Designing a minibinder for a CopY family transcriptional regulator

The starting design is an 84-residue helical minibinder that rests its first and third helices against a CopY family transcriptional regulator from Candidatus Roizmanbacteria. All structures and binding outcomes here are computed rather than measured.

Target sequence: METRVLGDLEQQVMNIVWKCNGCSVRDVVIEIKKKKKIAYTTVATILQRLFDKKVVDRKVQKKGYWYFPRISKESYIKTLAKSFLQKMTHSFGDVAIASFAESLESLPKDKKKYLLQLLKNQK

Starting binder sequence: DLRGLYKIMKSTVMIVEDEDDEASKKLFKELEKIEEKFLKIIDDDDDDDDDEEKQAALMEIAGKYLFALAKVFEILEEKKKKKN

Folding the sequences together gives this model.
Amino acid sequence: METRVLGDLEQQVMNIVWKCNGCSVRDVVIEIKKKKKIAYTTVATILQRLFDKKVVDRKVQKKGYWYFPRISKESYIKTLAKSFLQKMTHSFGDVAIASFAESLESLPKDKKKYLLQLLKNQK
Amino acid sequence: DLRGLYKIMKSTVMIVEDEDDEASKKLFKELEKIEEKFLKIIDDDDDDDDDEEKQAALMEIAGKYLFALAKVFEILEEKKKKKN
């Protein structure tokens, strides 16, 4: 399945799931309510969407589901990096990539190598 | 699509914001500035008068985002070592 960028609320929920490794809808509601109002049903819908996107998994419990990360935070960010590079090429073309490569000359040598490796692996 | 680039930046900022270590807090501030600059430019994208200058500015910002992303990978790799 194609990796899709999470929306604002989806990302807020996913950040909580990465921390709790087995949390209910109620657990997530409690954490979000520390910062803003949210309905139980809204959180339940978001967790279902994250499950459908294969970024979380779930187990049946007595009164619902416990949700777990299916993809690690590191793996998700790598997926974002690949998507970002692909979109840069489509938005700016090869000339823009060449100009970006010139900007890399100002980076420390080890960070330049790391970014170039990501560019090579974008396919 | 420039909106797709922005969404990726936003998602990254939210992930880094959630990290509590000192290096992540510094990186969050850097990423937040990058995201804000990018959004400001793309929200004005109804007018074609300065497309070439807009494209150059957006590409420069996108490049800075990639530099910051390399730092994110370093931080996350360091955190893996501590957990193991």
């Amino acid at each position: 399945m194609e990796t899709r960028v999470l929306g604002d609320l989806e990302q807020q929920v996913m950040n909580i799931v990465w921390k709790c490794n087995g949390c209910s809808v109620r657990d997530v509601v409690i954490e979000i309510k520390k910062k803003k109002k949210i309905a139980y049903t809204t959180v339940a819908t978001i967790l279902q969407r994250l499950f459908d996107k294969k970024v979380v998994d779930r187990k049946v419990q007595k009164k619902g589901y416990w949700y777990f990360p299916r993809i690690s935070k590191e793996s998700y960010i790598k997926t974002l990096a690949k998507s970002f590079l692909q979109k840069m090429t489509h938005s700016f073309g090869d000339v823009a990539i060449a100009s970006f490569a010139e900007s890399l000359e100002s980076l420390p040598k080890d960070k330049k190598k790391y970014l170039l490796q990501l560019l090579k692996n974008q396919k | 699509d420039l909106r797709g680039l922005y969404k990726i930046m936003k998602s990254t900022v939210m992930i880094v914001e959630d990290e509590d270590d000192e290096a992540s807090k510094k990186l969050f501030k850097e990423l937040e500035k990058i995201e804000e600059k990018f959004l400001k430019i793309i929200d004005d994208d109804d007018d074609d008068d300065d497309d070439e200058e807009k494209q150059a500015a957006l590409m420069e910002i996108a490049g800075k985002y990639l530099f910051a992303l390399a730092k994110v990978f370093e931080i996350l790799e360091e955190k893996k070592k501590k957990k193991n």

Binder L5, I8 and M9 in helix 1 and A62, Y65 and L66 in helix 3 gather around target F84, while binder L2, L5, Q55, L58 and M59 meet target F92. Farther along helix 1 the interface turns more polar: binder S11 hydrogen-bonds to target Q11 and Y76, and binder K10, D18 and E19 form salt bridges with target D8, K19 and K73, respectively. Each candidate mutates the current lead, the best binder so far, and is compared with it.

1. A62S leaves the modelled interface about as good as before, so the starting design stays the lead. Serine touches target F84 and M88 just as alanine does. It is probably small enough to fit, but these nonpolar neighbours offer its hydroxyl little.

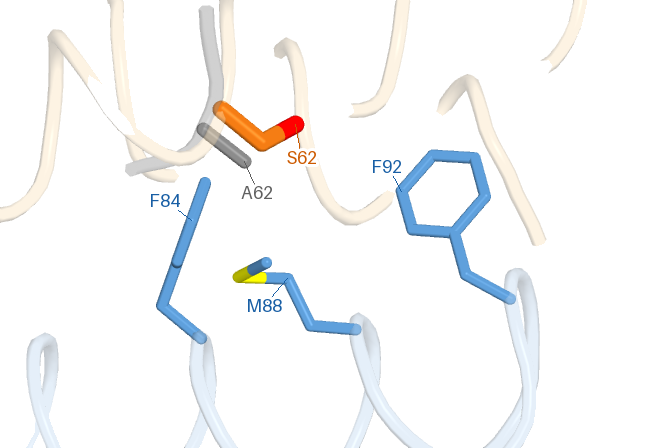
Binder A62S beside target F84, M88 and F92, with the old side chain in gray, the new one in orange and target residues in blue. Only one of the repeated predictions is pictured each time, with dashes for its possible hydrogen bonds; the discussion ignores those that don't recur across predictions.

2. V72I makes no real difference to predicted affinity and is not kept. The binder's valine only grazes target I77, whereas the larger isoleucine rests against it. That added contact is apparently too modest to matter.

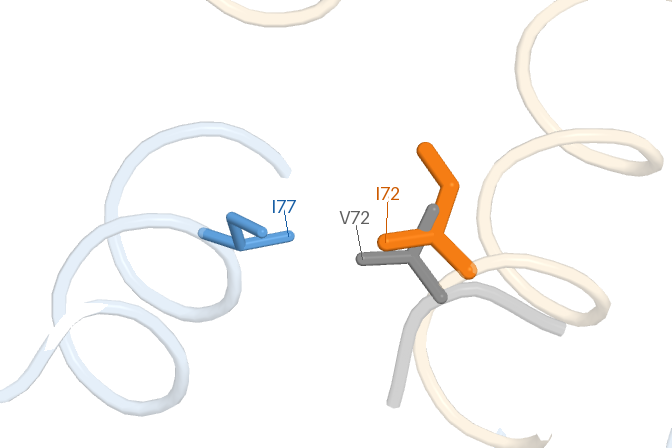
Binder V72I next to target I77.

3. With E74R, the binder is about as likely to bind, by the model, and the lead stands. Binder E74 lies near target D110, a like charge. Arginine removes that pairing but finds no lasting partner, and binder Q55 loses contact with target F92. Either the repulsion is minor or the effects cancel.

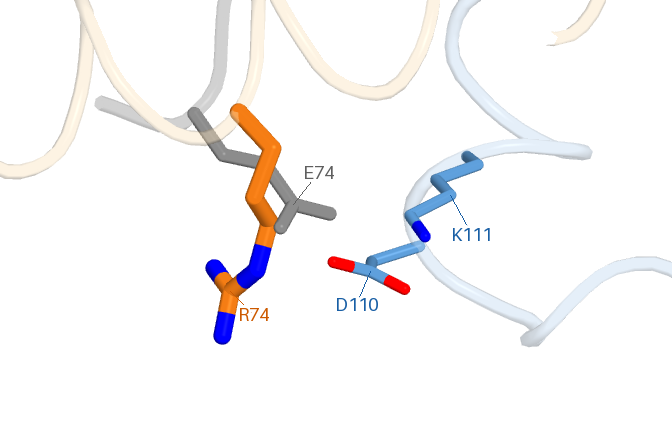
Binder E74R with target D110 and K111.

4. Together, I8L and E19K are expected to reduce affinity sharply, and both are dropped. Leucine keeps isoleucine's contacts with target V5, L80, S83, F84 and K87. The charge reversal in the loop after helix 1 removes the salt bridge to target K73. Binder S11 also loses its hydrogen bond to target Q11, and binder D18 its contact with target N15. The reversal looks the likelier cause, though neither mutation is tested alone.

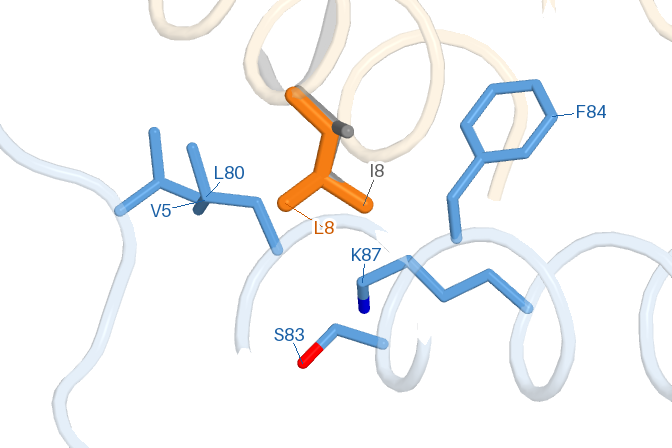
Binder I8L among target V5, L80, S83, F84 and K87.

5. The modelled interface deteriorates with D1F, so aspartate stays. The binder's first residue gives up a backbone hydrogen bond to target S91 and lays its new ring against target K87, S91 and F92. Meanwhile binder L2 and L58 lose target F92, and binder A70 loses target L115. The ring may be displacing packing that was worth more than its own.

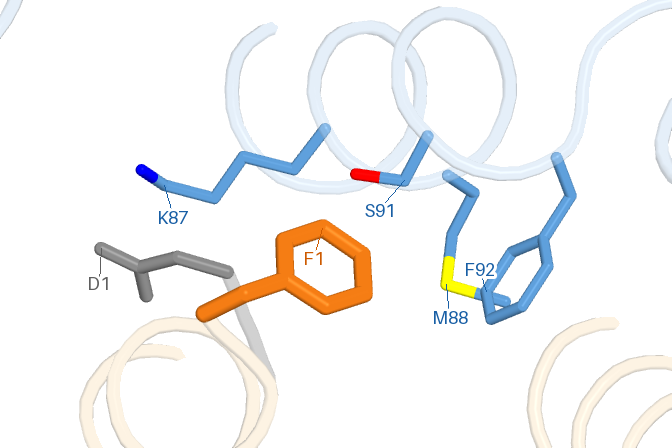
Binder D1F near target K87, M88, S91 and F92.

6. Q55M has little effect on expected affinity and is set aside. Glutamine and methionine both lean on target F92 from helix 3, so a greasier side chain seems only to reproduce an existing contact.

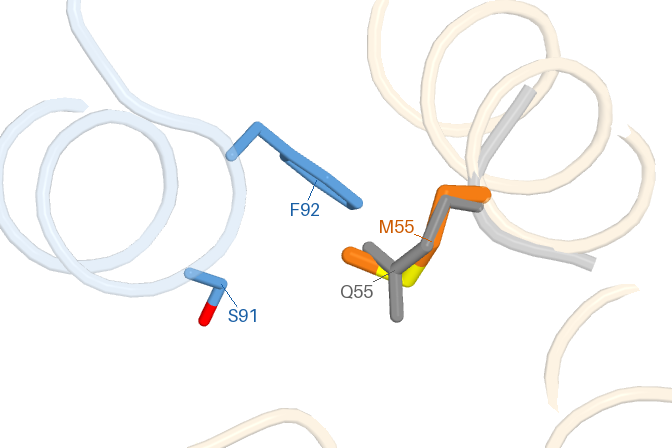
Binder Q55M beside target S91 and F92.

7. Y65F is expected to enhance affinity, and this candidate becomes the current lead. Both rings sit against target F84, so the contacts alone do not explain the gain. One plausible reading is that tyrosine's hydroxyl is costly to bury in these hydrophobic surroundings, and phenylalanine keeps the aromatic packing without that cost.

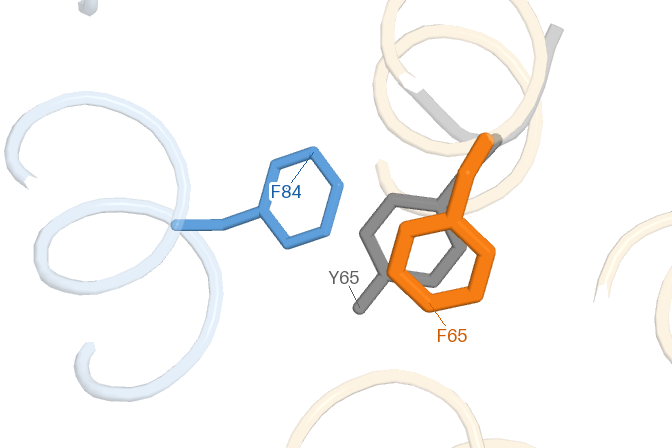
Binder Y65F against target F84.

8. L58K with L69K makes the binder far less likely to bind, by the model, and neither is kept. In the lead, these helix 3 leucines touch target F92 and A81, respectively. The mutant cannot be placed reliably on the target, so its contacts are unknown. Putting charge on a nonpolar face is the probable trouble, but either lysine or both could be responsible.

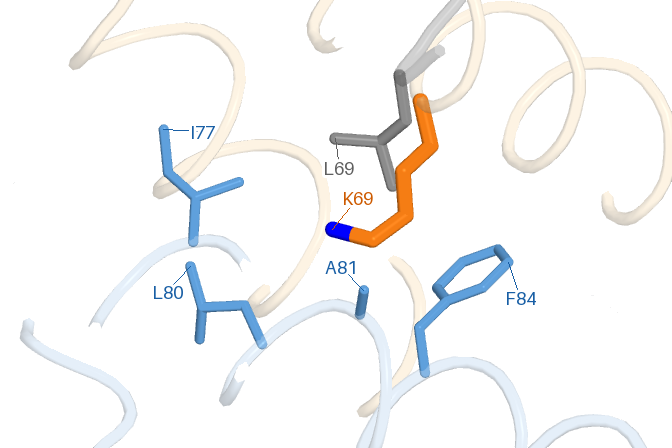
Binder L69K with target I77, L80, A81 and F84.

9. The pair L66V and F67L leaves predicted binding roughly level, and the lead is unchanged. Valine retains contact with target F84, L85 and F100. At binder position 67, leucine keeps target L107 and trades target L115 for L104, while binder F73 picks up target A81. This patch appears to accept somewhat smaller hydrophobic side chains.

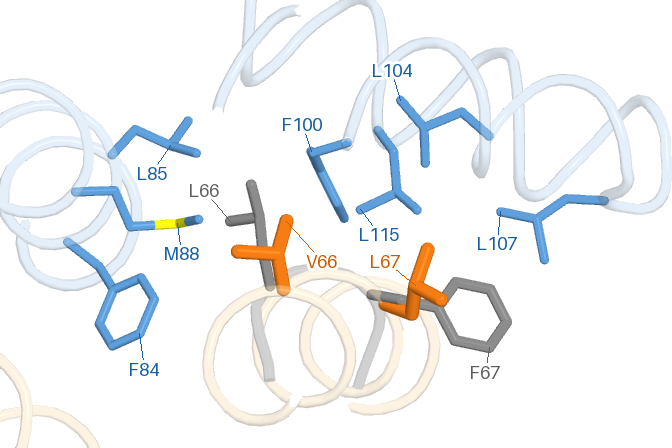
Binder L66V and F67L among target F84, L85, M88, F100, L104, L107 and L115.

10. E60V neither helps nor harms the modelled interface appreciably and is not adopted. Glutamate only brushes target S99, and valine has no consistent partner, suggesting that this helix 3 position is peripheral.

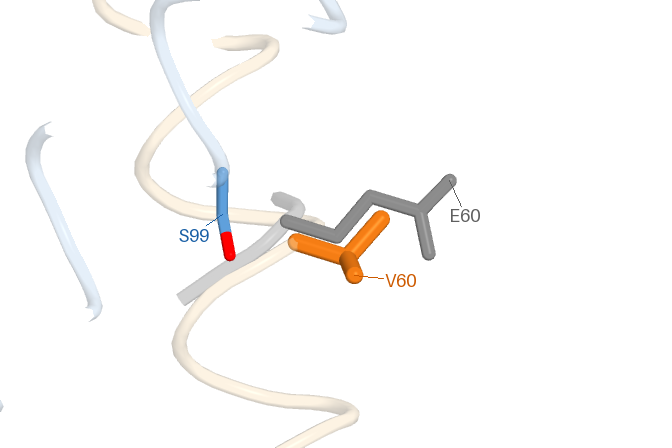
Binder E60V near target S99.

11. Combining K7F and D18Y gives about the same expected affinity, so the lead holds. Binder residue 7 only skims target V5 in either form. Tyrosine at 18 gives up the salt bridge to target K19 but lies against target N15, I16 and K19, and binder V72 loses contact with target I77. The new packing may offset the losses.

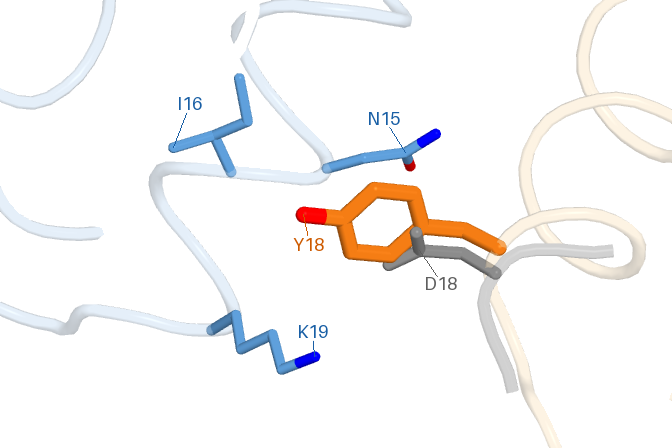
Binder D18Y with target N15, I16 and K19.

12. K10Y is expected to reduce affinity and is discarded. Tyrosine still touches target D8 but cannot replace lysine's salt bridge to it. Although binder L66 gains contact with target M88, the result suggests that this part of helix 1 benefits from complementary charge more than from bulk.

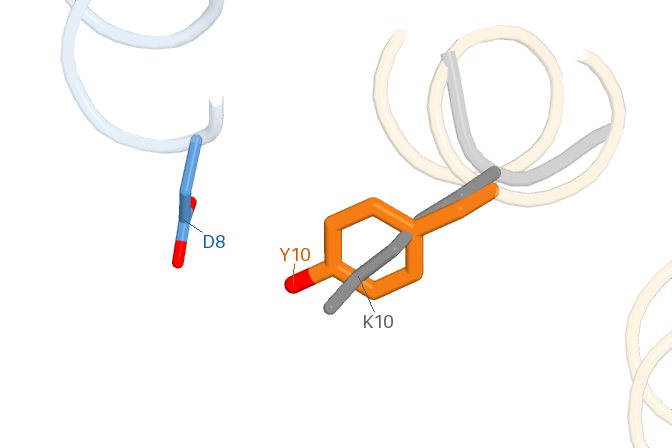
Binder K10Y beside target D8.

13. With L5K and D18Q, the modelled interface deteriorates badly, and the lead stays. Lysine at 5 still reaches target F84, K87 and M88 and adds a hydrogen bond to target S91, but it loses target F92, as do binder L2 and L58. Glutamine at 18 keeps target N15 without the salt bridge to target K19. Since candidate 11 loses that bridge at little apparent cost, a charge disrupting the hydrophobic cluster is the stronger suspect, though it is not isolated here.

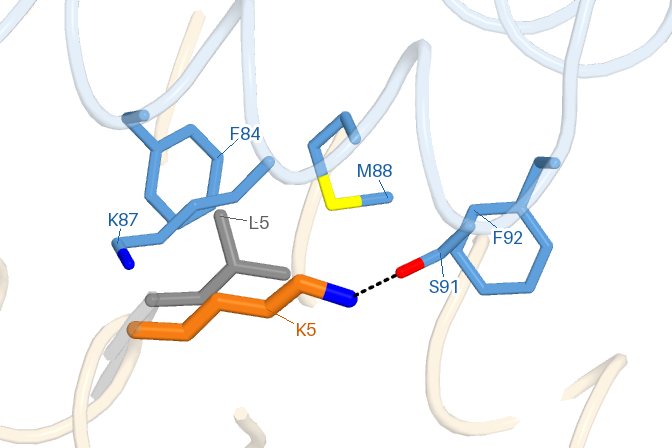
Binder L5K among target F84, K87, M88, S91 and F92.

14. K80R leaves the binder about as likely to bind, by the model, and is not carried forward. Arginine makes fuller contact with target E74 than lysine does, but no salt bridge appears. Extra contact this far along helix 3 seems to add little.

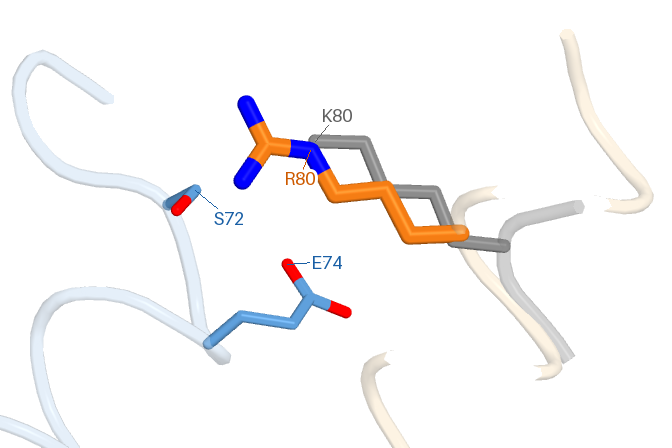
Binder K80R with target S72 and E74.

15. Predicted affinity hardly moves with L39K and A70G, and neither is retained. Binder position 39, in helix 2, has no persistent target contact as either residue. Glycine at 70 loses alanine's contact with target L115 and only just reaches target Y114, which suggests that the methyl group is dispensable.

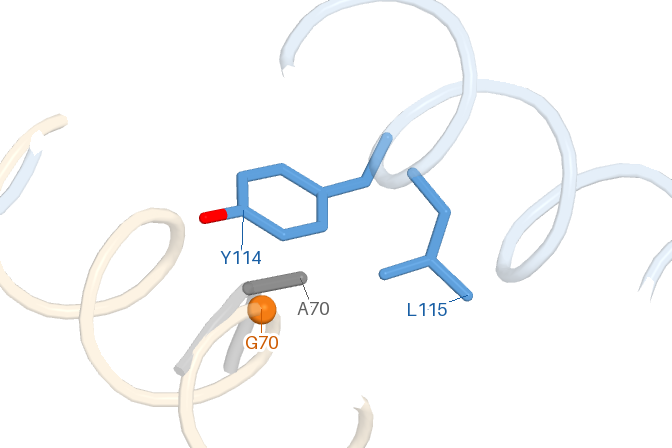
Binder A70G near target Y114 and L115.

16. D18Y alone leaves the modelled interface essentially level, so aspartate remains. Tyrosine rests against target N15 and K19 without the salt bridge, and binder K10 packs less closely against target D8. As in candidate 11, aromatic packing seems a fair exchange for this particular charge pair.

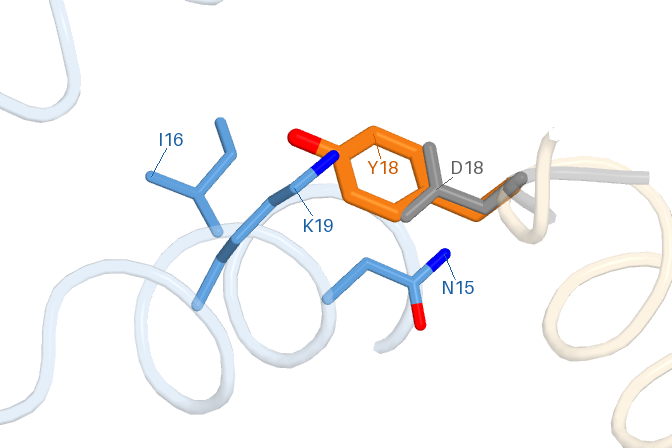
Binder D18Y beside target N15, I16 and K19.

17. I15R plus E77R is expected to reduce affinity greatly, and the pair is rejected. In the lead, binder I15 nestles among target Q11, W18, K73, Y76 and I77, while binder E77 makes only glancing contact with target E74. The mutant has no dependable predicted placement. A long, charged arginine probably suits the isoleucine's site poorly, but the two effects cannot be separated.

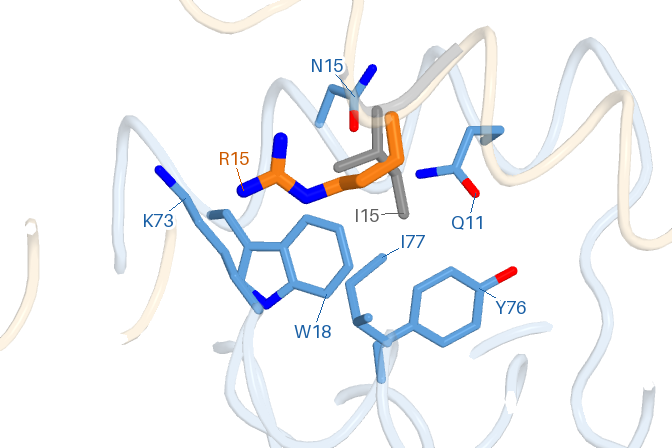
Binder I15R with target Q11, N15, W18, K73, Y76 and I77.

18. With G63S and F73H, the modelled interface improves, and both join the current lead. Serine at 63, like glycine, only lightly touches target M88 and F100. Binder F73 lies against target I77, K78 and Y114; histidine keeps I77 and K78, adds target E74 and L118, and hydrogen-bonds to Y114. Binder L66 also gains target A81 and M88, and binder L69 gains target L80. A polar ring plausibly suits this mixed surface, but the credit belongs to the pair.

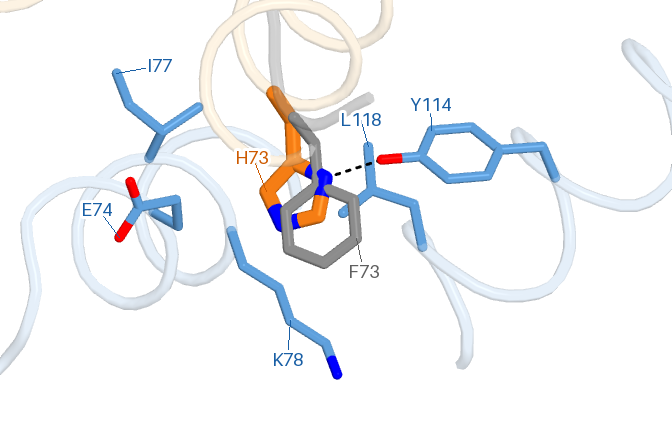
Binder F73H among target E74, I77, K78, Y114 and L118.

19. D1N and Q55N bring no clear change in expected affinity and are left out. Asparagine at 1 loses the backbone hydrogen bond to target S91, and the shorter side chain at 55 scarcely reaches target F92. Neither contact seems essential, which supports disturbed packing as the problem with D1F.

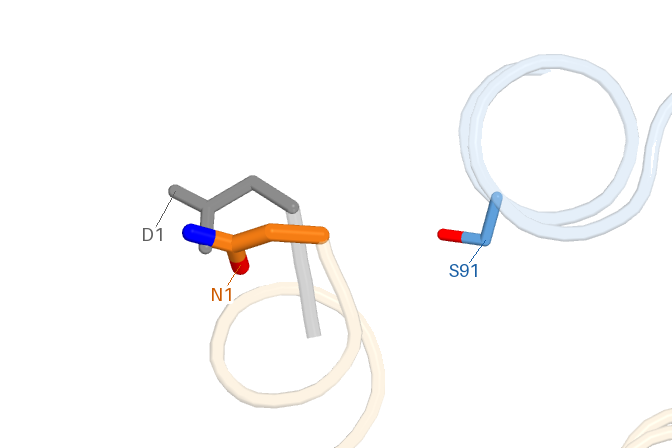
Binder D1N beside target S91.

The best design overall is candidate 18, which carries G63S, Y65F and F73H. By the model, it is more likely to bind than the starting design, and its interface is predicted with confidence.

Final binder sequence: DLRGLYKIMKSTVMIVEDEDDEASKKLFKELEKIEEKFLKIIDDDDDDDDDEEKQAALMEIASKFLFALAKVHEILEEKKKKKN

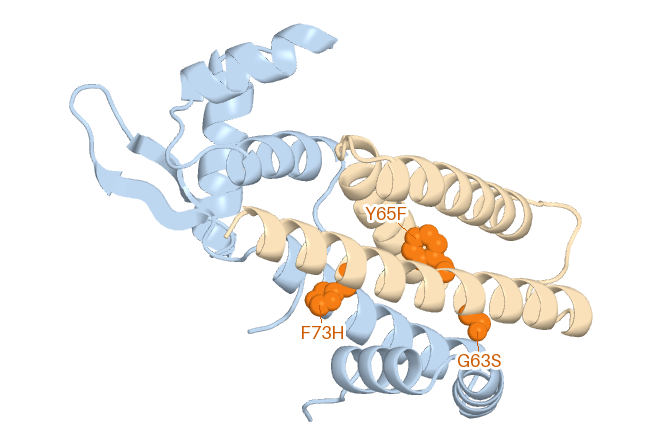
The final complex, with the target in pale blue, the binder in pale orange and the side chains that differ from the start as orange spheres.

Against this target, the predictions favor a hydrophobic face covering target F84, M88, F92 and F100 and their neighbours. Binder L2, L5, I8, M9, L58, M59, F65, L66, F67 and L69 supply it, while binder I15 fills a separate site beside target W18 and Y76. Phenylalanine is preferred to tyrosine at binder position 65, and smaller hydrophobic residues are tolerated at 66 and 67.

Around that face, the predictions favor matched polar groups: lysine at binder position 10 opposite target D8, probably glutamate at 19 opposite target K73, and histidine at 73 near target Y114, in combination with serine at 63. Binder position 18 accepts either aspartate or tyrosine.

They argue against a bulky ring at binder position 1 and especially against positive charge at the hydrophobic positions 5, 15, 58 and 69, although that evidence comes entirely from paired mutations. The substitutions tried at binder positions 55, 60, 62, 72, 74 and 80 offer little predicted gain.